# An antibody Fv against a salmonid S100-B-like protein

A single glutamate, projecting from a helix and ringed by antibody tyrosines and lysines, was the landmark of this site. It belonged to protein S100-B-like isoform X2 from Salmoninae, shown here as a sequence that may be only one domain.

Target: MTDLESSLATIMEVFHRYAEKEGDKHKLKKSELKDLINEELPALTGQVKDQATMDSLMESLDTDGDSELDFQEFMTFVTMKSCDVYP

Starting Fv: VH: EVKLQQSGAELVKPGASVKLSCTASGFTSPFAIMHWVKQRPGQGLEWIGRILLPYLNTKYDPKFQGKATITVDMYSNIAYLRLTSLTSEDTAVYYCGRWEAFDLSFLWGAGTTVTVSS VL: DIELTQSPSSVPVTLGESVSISCRSSTSFPPDDENVKLYWFLQRPGQSPQLLIYYNTYRASGVSDRFSGSGSGTDFTLRISRVEAGDFGVYYCLQKYRTLYTFGSGTKLEIK

The two are predicted to dock like this:
Amino acid sequence: MTDLESSLATIMEVFHRYAEKEGDKHKLKKSELKDLINEELPALTGQVKDQATMDSLMESLDTDGDSELDFQEFMTFVTMKSCDVYP
Amino acid sequence: EVKLQQSGAELVKPGASVKLSCTASGFTSPFAIMHWVKQRPGQGLEWIGRILLPYLNTKYDPKFQGKATITVDMYSNIAYLRLTSLTSEDTAVYYCGRWEAFDLSFLWGAGTTVTVSS
Amino acid sequence: DIELTQSPSSVPVTLGESVSISCRSSTSFPPDDENVKLYWFLQRPGQSPQLLIYYNTYRASGVSDRFSGSGSGTDFTLRISRVEAGDFGVYYCLQKYRTLYTFGSGTKLEIK
């Protein structure tokens, strides 16, 4: 398994670990995303404590209006934030 | 900060199509939602639809399905509203609006007047 | 389809008075673990709308604390204390429900 493949597997593992805390293990709720960001991505995002910011982020990322993120939506967030921080 | 500049007024004939533009300038974020809004003379605001910038995913009010098409050129940061099969009912001011997710702000363009006249 | 009905449709107000504007949804908002996606805008004569309140209760940056939003379920209220000359115009609520947004019918605030 290459470094890239291993990195992708790790991302999927982290996503599923936070999604499995409550409810649907294939989607992140707002609270699970907040925890993931603050615990796993503090260098990328800083600490996100404000509920209005989390609601706003979810509104911009939630394509089907179920207030949850699937893995593809989560990867879009990570990719866009990474390119913003690490050009 | 972020500013929205809309294209100029349009005078068009019934049955034609028109494409309106809304250019975002300043420090913009990819985590944004672009909206298009219609206001007929002397009337209230009608939501046409929106595009989520992260995915370019669009949704429209059922009344505008088939009438309106929203697109974005991500490189130039220009949102577009295309209106087809124009009638006198389409005579209105058309606004773009932009929700910036991390700024918690809803910004508005100055509006573009479309006049459909035979 | 969601309908947002604002009442009153017009209200004459004396400077310095306080006033409340209602926004009523035909469908109850989801009460889950997120803020109600309800916005309030003011459109002054001949101008673009301006954001006052987002997510029902949060004031937009630079907006006076004379403006406050409240409500839940199907009934939402914008309160304006000590009305000033710059407050006259038409007020609109905007609600997100699932993937769609809907404007309220509007309330015109005019000088008495």

Every structure and every change in binding described here was computed, and none was checked by measurement. Numbering is sequential along each chain. Antibody residues are marked heavy or light, and unmarked residues are the target's. Each candidate was made from the reference, the best design up to that point, and compared with it.

## The glutamate and the T63 loop

The first candidate, light Y39M + Y101V, replaced two tyrosines, in CDR-L1 and CDR-L3, that hydrogen-bonded to the landmark glutamate, E59. In the model, it appeared far worse at binding. No reliable pose emerged. Neither new side chain can donate a hydrogen bond, so the carboxylate probably lacked partners.

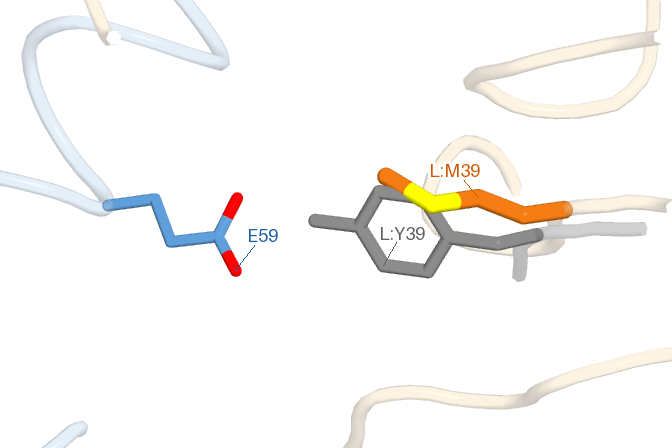
Light Y39M is shown with E59, the old side chain in gray, the new one in orange and the target in blue. Here and below, any dashes link polar atoms that lie close in one sampled model; only those that persist from model to model count as bonds in the text.

Heavy L52I altered a CDR-H2 leucine resting on S60 and T63. It was predicted to be a large setback, and the complex could not be modelled confidently. Isoleucine branches nearer the backbone, which may have fitted poorly here.

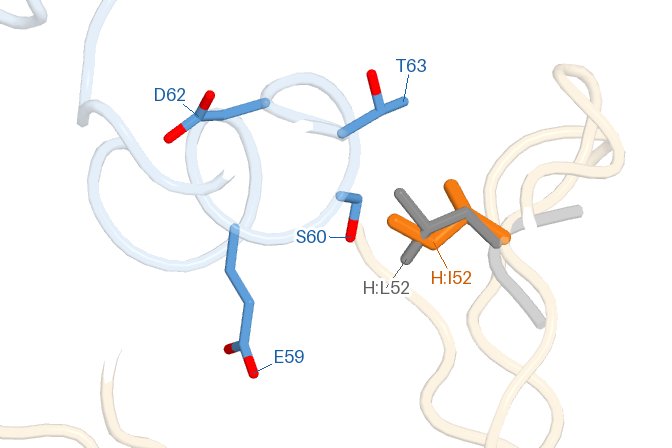
Heavy L52I is shown with E59, S60, D62 and T63.

Heavy K59Y changed a CDR-H2 lysine that only grazed T63. The prediction placed it below the reference, with an uncertain pose. So faint a contact explains little, though positive charge may have suited this acidic loop.

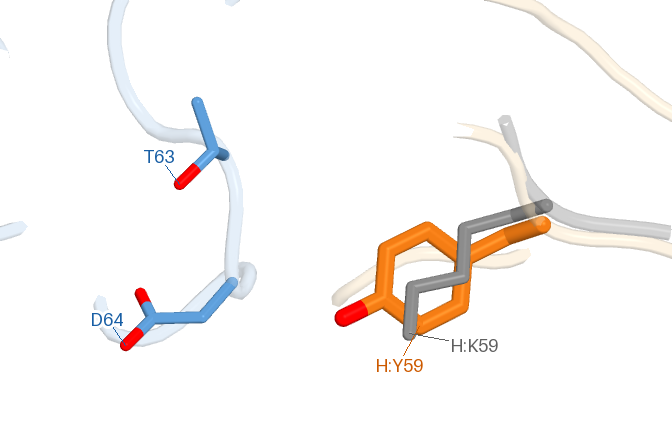
Heavy K59Y is shown with T63 and D64.

## The margins of the site

Heavy P30I + L104D replaced a CDR-H1 proline lying against M80 and a CDR-H3 leucine lying against A52. Predicted binding was much weaker, and no dependable pose was found. Aspartate would suit a nonpolar contact on an acidic target poorly, but either mutation could have been responsible.

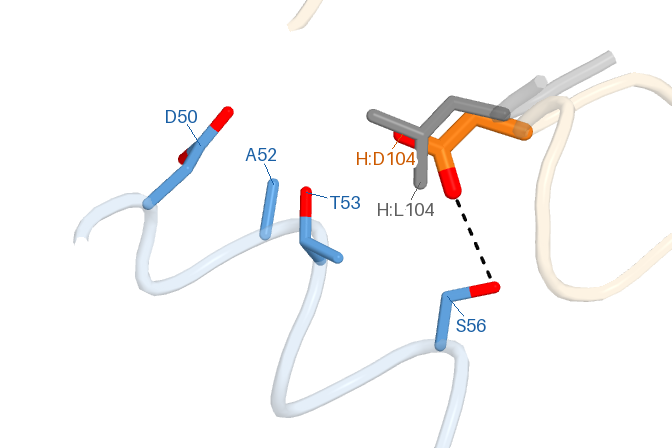
Heavy L104D is shown with D50, A52, T53 and S56.

Light T99Y enlarged a CDR-L3 threonine that packed against D64. The modelled antibody appeared worse at binding. The tyrosine merely brushed T63, D64 and G65, and heavy F102 lost T53, although new hydrogen bonds reached T63 and Q51. The ring apparently could not nestle against the loop as threonine had.

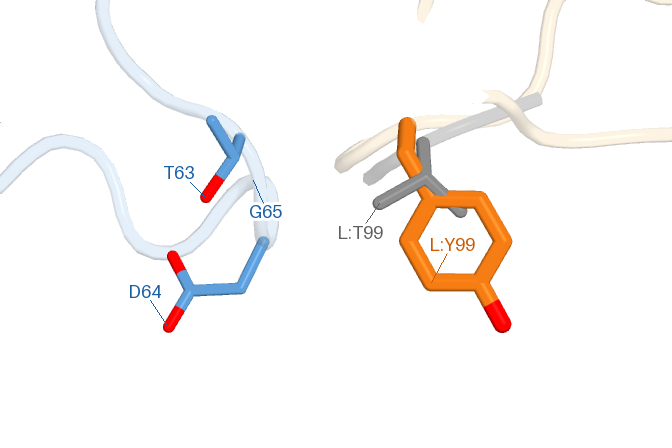
Light T99Y is shown with T63, D64 and G65.

Heavy P54E + light R98K changed a CDR-H2 proline packed on L61 and M80 and a CDR-L3 arginine just reaching G65. The pair was predicted to be roughly neutral and was not kept. Both new residues made the same contacts as the old, which probably explains the tie.

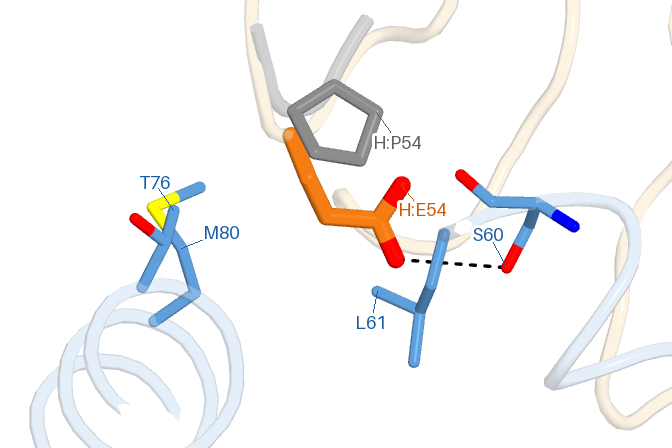
Heavy P54E is shown with S60, L61, T76 and M80.

Heavy R50I replaced a CDR-H2 arginine in faint contact with T63. It fell far below the reference in the prediction and yielded no trustworthy pose. That contact hardly accounts for the loss; the arginine may have supported neighboring loops or complemented the target's negative charge.

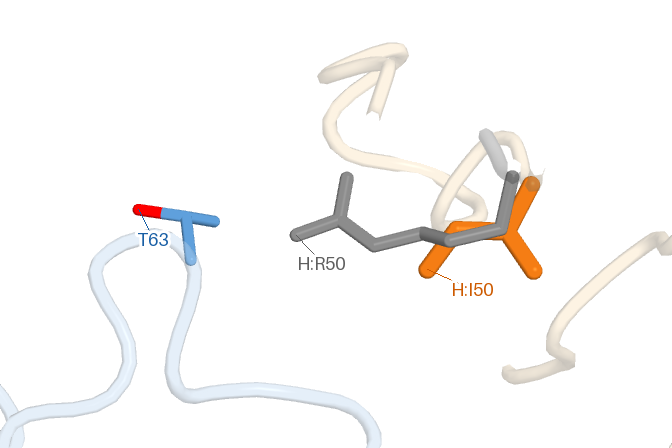
Heavy R50I is shown with T63.

## The central helix and the hydrophobic patch

Heavy W99Y + light K37N altered a CDR-H3 tryptophan that both packed on and hydrogen-bonded to S56, and a CDR-L1 lysine lying along D55 and E59. Computed binding was far weaker, with no convincing pose. A smaller ring and a lost positive charge were both plausible causes.

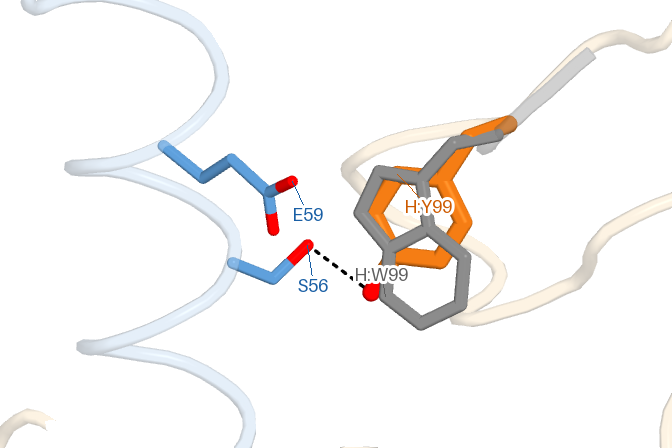
Heavy W99Y is shown with S56 and E59.

Heavy F31R replaced the CDR-H1 phenylalanine that sat against L61, F77 and M80. In the model, it left the antibody much worse at binding, and the pose was unresolved. This hydrophobic patch was probably a costly place for a charge.

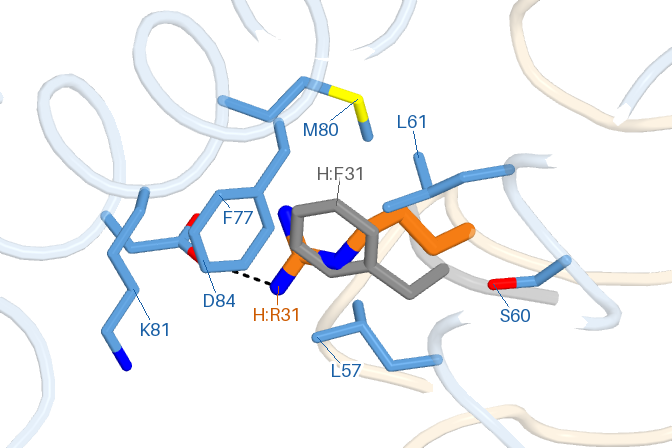
Heavy F31R is shown with nearby residues including L61, F77 and M80.

Heavy L104H returned to the leucine on A52. It was a predicted setback, again without a reliable pose. Together with the earlier aspartate, it suggested a preference for a nonpolar partner beside this alanine.

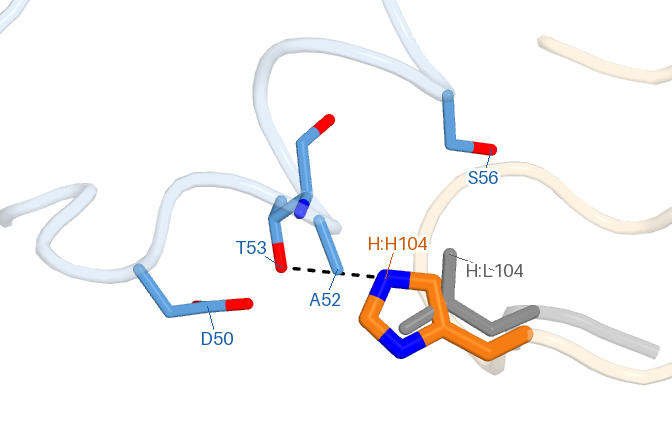
Heavy L104H is shown with D50, A52, T53 and S56.

Heavy P30T + A101T changed the proline on M80 and a CDR-H3 alanine whose backbone hydrogen-bonded to S56. The prediction put the pair above the reference, and it became the new reference. Heavy T101 kept the backbone bond, packed on L57 and S60, and hydrogen-bonded to S60. The backbone of heavy T30 bonded to D84, which heavy S29 now reached too. These additions apparently outweighed contacts lost with L61, T53 and S67, though neither threonine was tested alone.

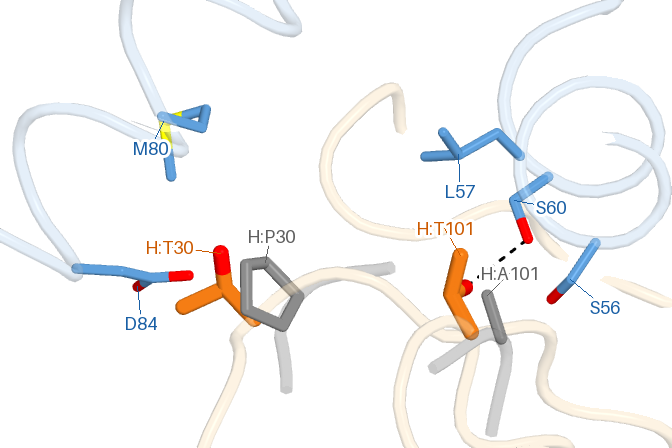
Heavy P30T + A101T is shown with S56, L57, S60, M80 and D84.

## The glutamate pocket and the heavy-chain loops

Light Y39K replaced one of the tyrosines hydrogen-bonded to E59. Predicted binding was stronger, and the mutation was carried forward. The lysine formed a salt bridge with E59, and heavy T30 gained another hydrogen bond to D84. Unlike the earlier methionine, lysine offered both a donor and an opposite charge, the likely source of the gain.

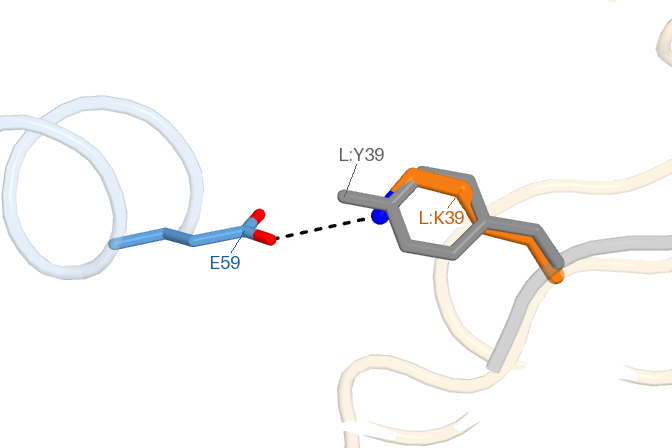
Light Y39K is shown with E59.

Heavy F31I + Y55N shrank two aromatic residues. The phenylalanine had touched L61, F77, M80 and K81, while the CDR-H2 tyrosine had packed on L61, T63 and T76 and bonded to the E73 backbone. In the model, this candidate appeared better at binding, and it became the reference. The isoleucine retained F77 and M80, and the asparagine only skimmed the surface. Heavy L52 and P54 regained S60 and L61, respectively, while heavy F102 lost L57. The contacts did not clearly explain the gain, although smaller side chains may have let neighbors settle closer.

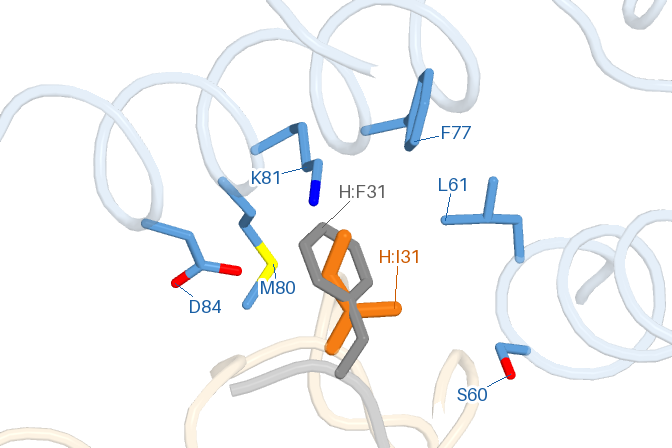
Heavy F31I is shown with nearby residues including L61, F77, M80 and K81.

Heavy I31R + R50K changed the isoleucine on F77 and M80 and the arginine grazing T63. The pair was predicted to be a setback. Heavy R31 kept M80 and formed a salt bridge with D84, but it lost F77 and approached the like-charged K81. Heavy K50 made no lasting contact. Either mutation may have hurt, since both echoed earlier losses.

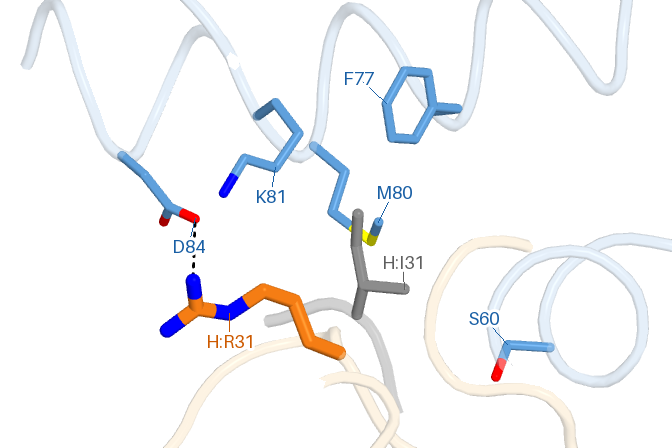
Heavy I31R is shown with nearby residues including F77, M80, K81 and D84.

Heavy S29P replaced the CDR-H1 serine hydrogen-bonded to D84. It came out about level with the reference in the prediction and was not retained. Proline hardly touched D84, but heavy T30 gained contacts with M80 and D84, which may have compensated.

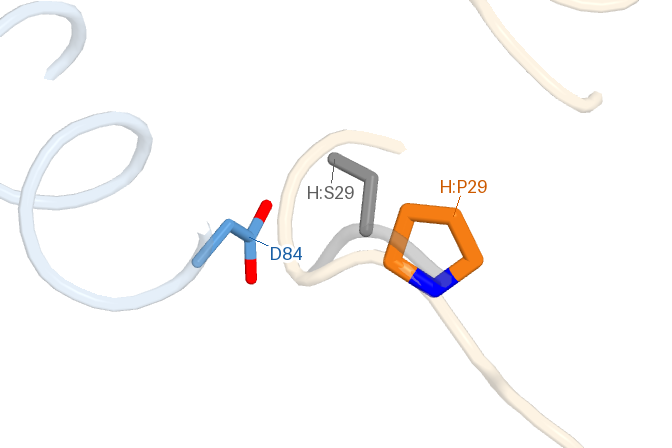
Heavy S29P is shown with D84.

Heavy T101W + light E34D altered the threonine fitted against S56, L57 and S60, and a CDR-L1 glutamate lying on K30. Computed binding was weaker. The tryptophan kept the backbone bond to S56 and reached F77, but gave up S60. The aspartate formed a salt bridge with K30 while sitting close to the negative D55. Either trade could have been unfavorable.

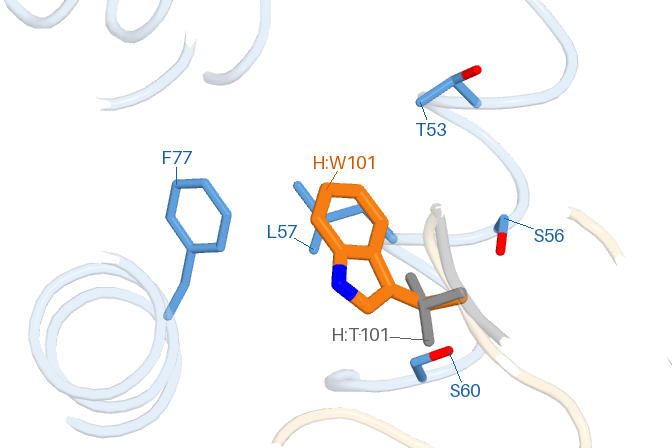
Heavy T101W is shown with T53, S56, L57, S60 and F77.

Heavy P54Y replaced the proline on L61 and M80. The modelled antibody appeared better at binding, and the mutation was kept. The tyrosine packed against L61, E73, T76 and F77 and hydrogen-bonded to the L61 backbone. Heavy T30 engaged M80 as heavy I31 released it, and heavy R50 bonded to the T63 backbone. The ring probably filled space that proline and glutamate could not, including some once covered by heavy Y55.

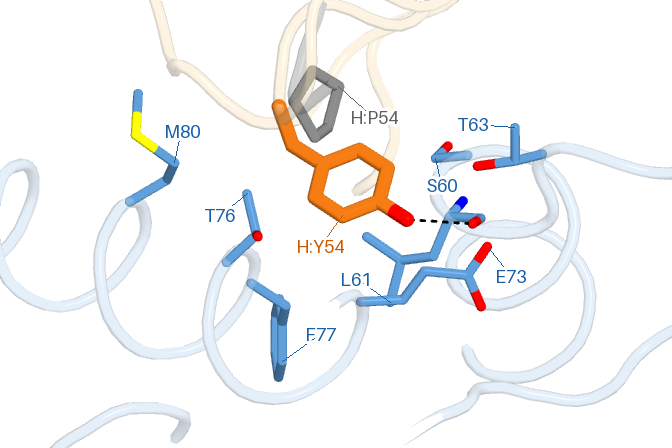
Heavy P54Y is shown with nearby residues including L61, E73, T76 and F77.

## The interface as a whole

That candidate was the best overall, carrying heavy P30T + F31I + P54Y + Y55N + A101T and light Y39K. It was predicted to bind far better than the starting Fv, with a confidently modelled interface.

Final Fv: VH: EVKLQQSGAELVKPGASVKLSCTASGFTSTIAIMHWVKQRPGQGLEWIGRILLYNLNTKYDPKFQGKATITVDMYSNIAYLRLTSLTSEDTAVYYCGRWETFDLSFLWGAGTTVTVSS VL: DIELTQSPSSVPVTLGESVSISCRSSTSFPPDDENVKLKWFLQRPGQSPQLLIYYNTYRASGVSDRFSGSGSGTDFTLRISRVEAGDFGVYYCLQKYRTLYTFGSGTKLEIK

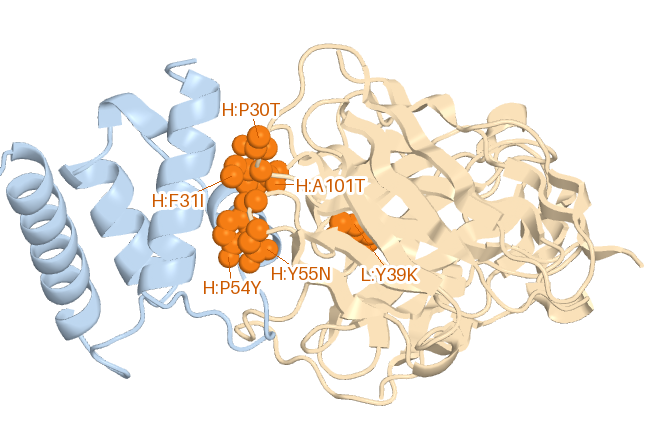
The final complex is shown with the target in pale blue, the antibody in pale orange and the mutated side chains as orange spheres.

The predictions favored surrounding E59 with donors and positive charge: lysines at light 37, 39 and 96, and tyrosines at light 55 and 101. Along the same helix, they favored tryptophan at heavy 99 against S56, a small hydroxyl-bearing residue at heavy 101 against S60, and leucines at heavy 52 and 104. The patch around L61 and F77 suited an aromatic ring at heavy 54 and a nonpolar side chain at heavy 31, with threonine at heavy 30 bonding to M80 and D84.

They disfavored arginine at heavy 31, polar replacements at heavy 104, a bulky ring at light 99 and the removal of donors around E59. They also favored keeping heavy R50 and K59, faint as their starting contacts were. A new salt bridge accompanied a predicted gain at E59, but not in candidates that also brought like charges together.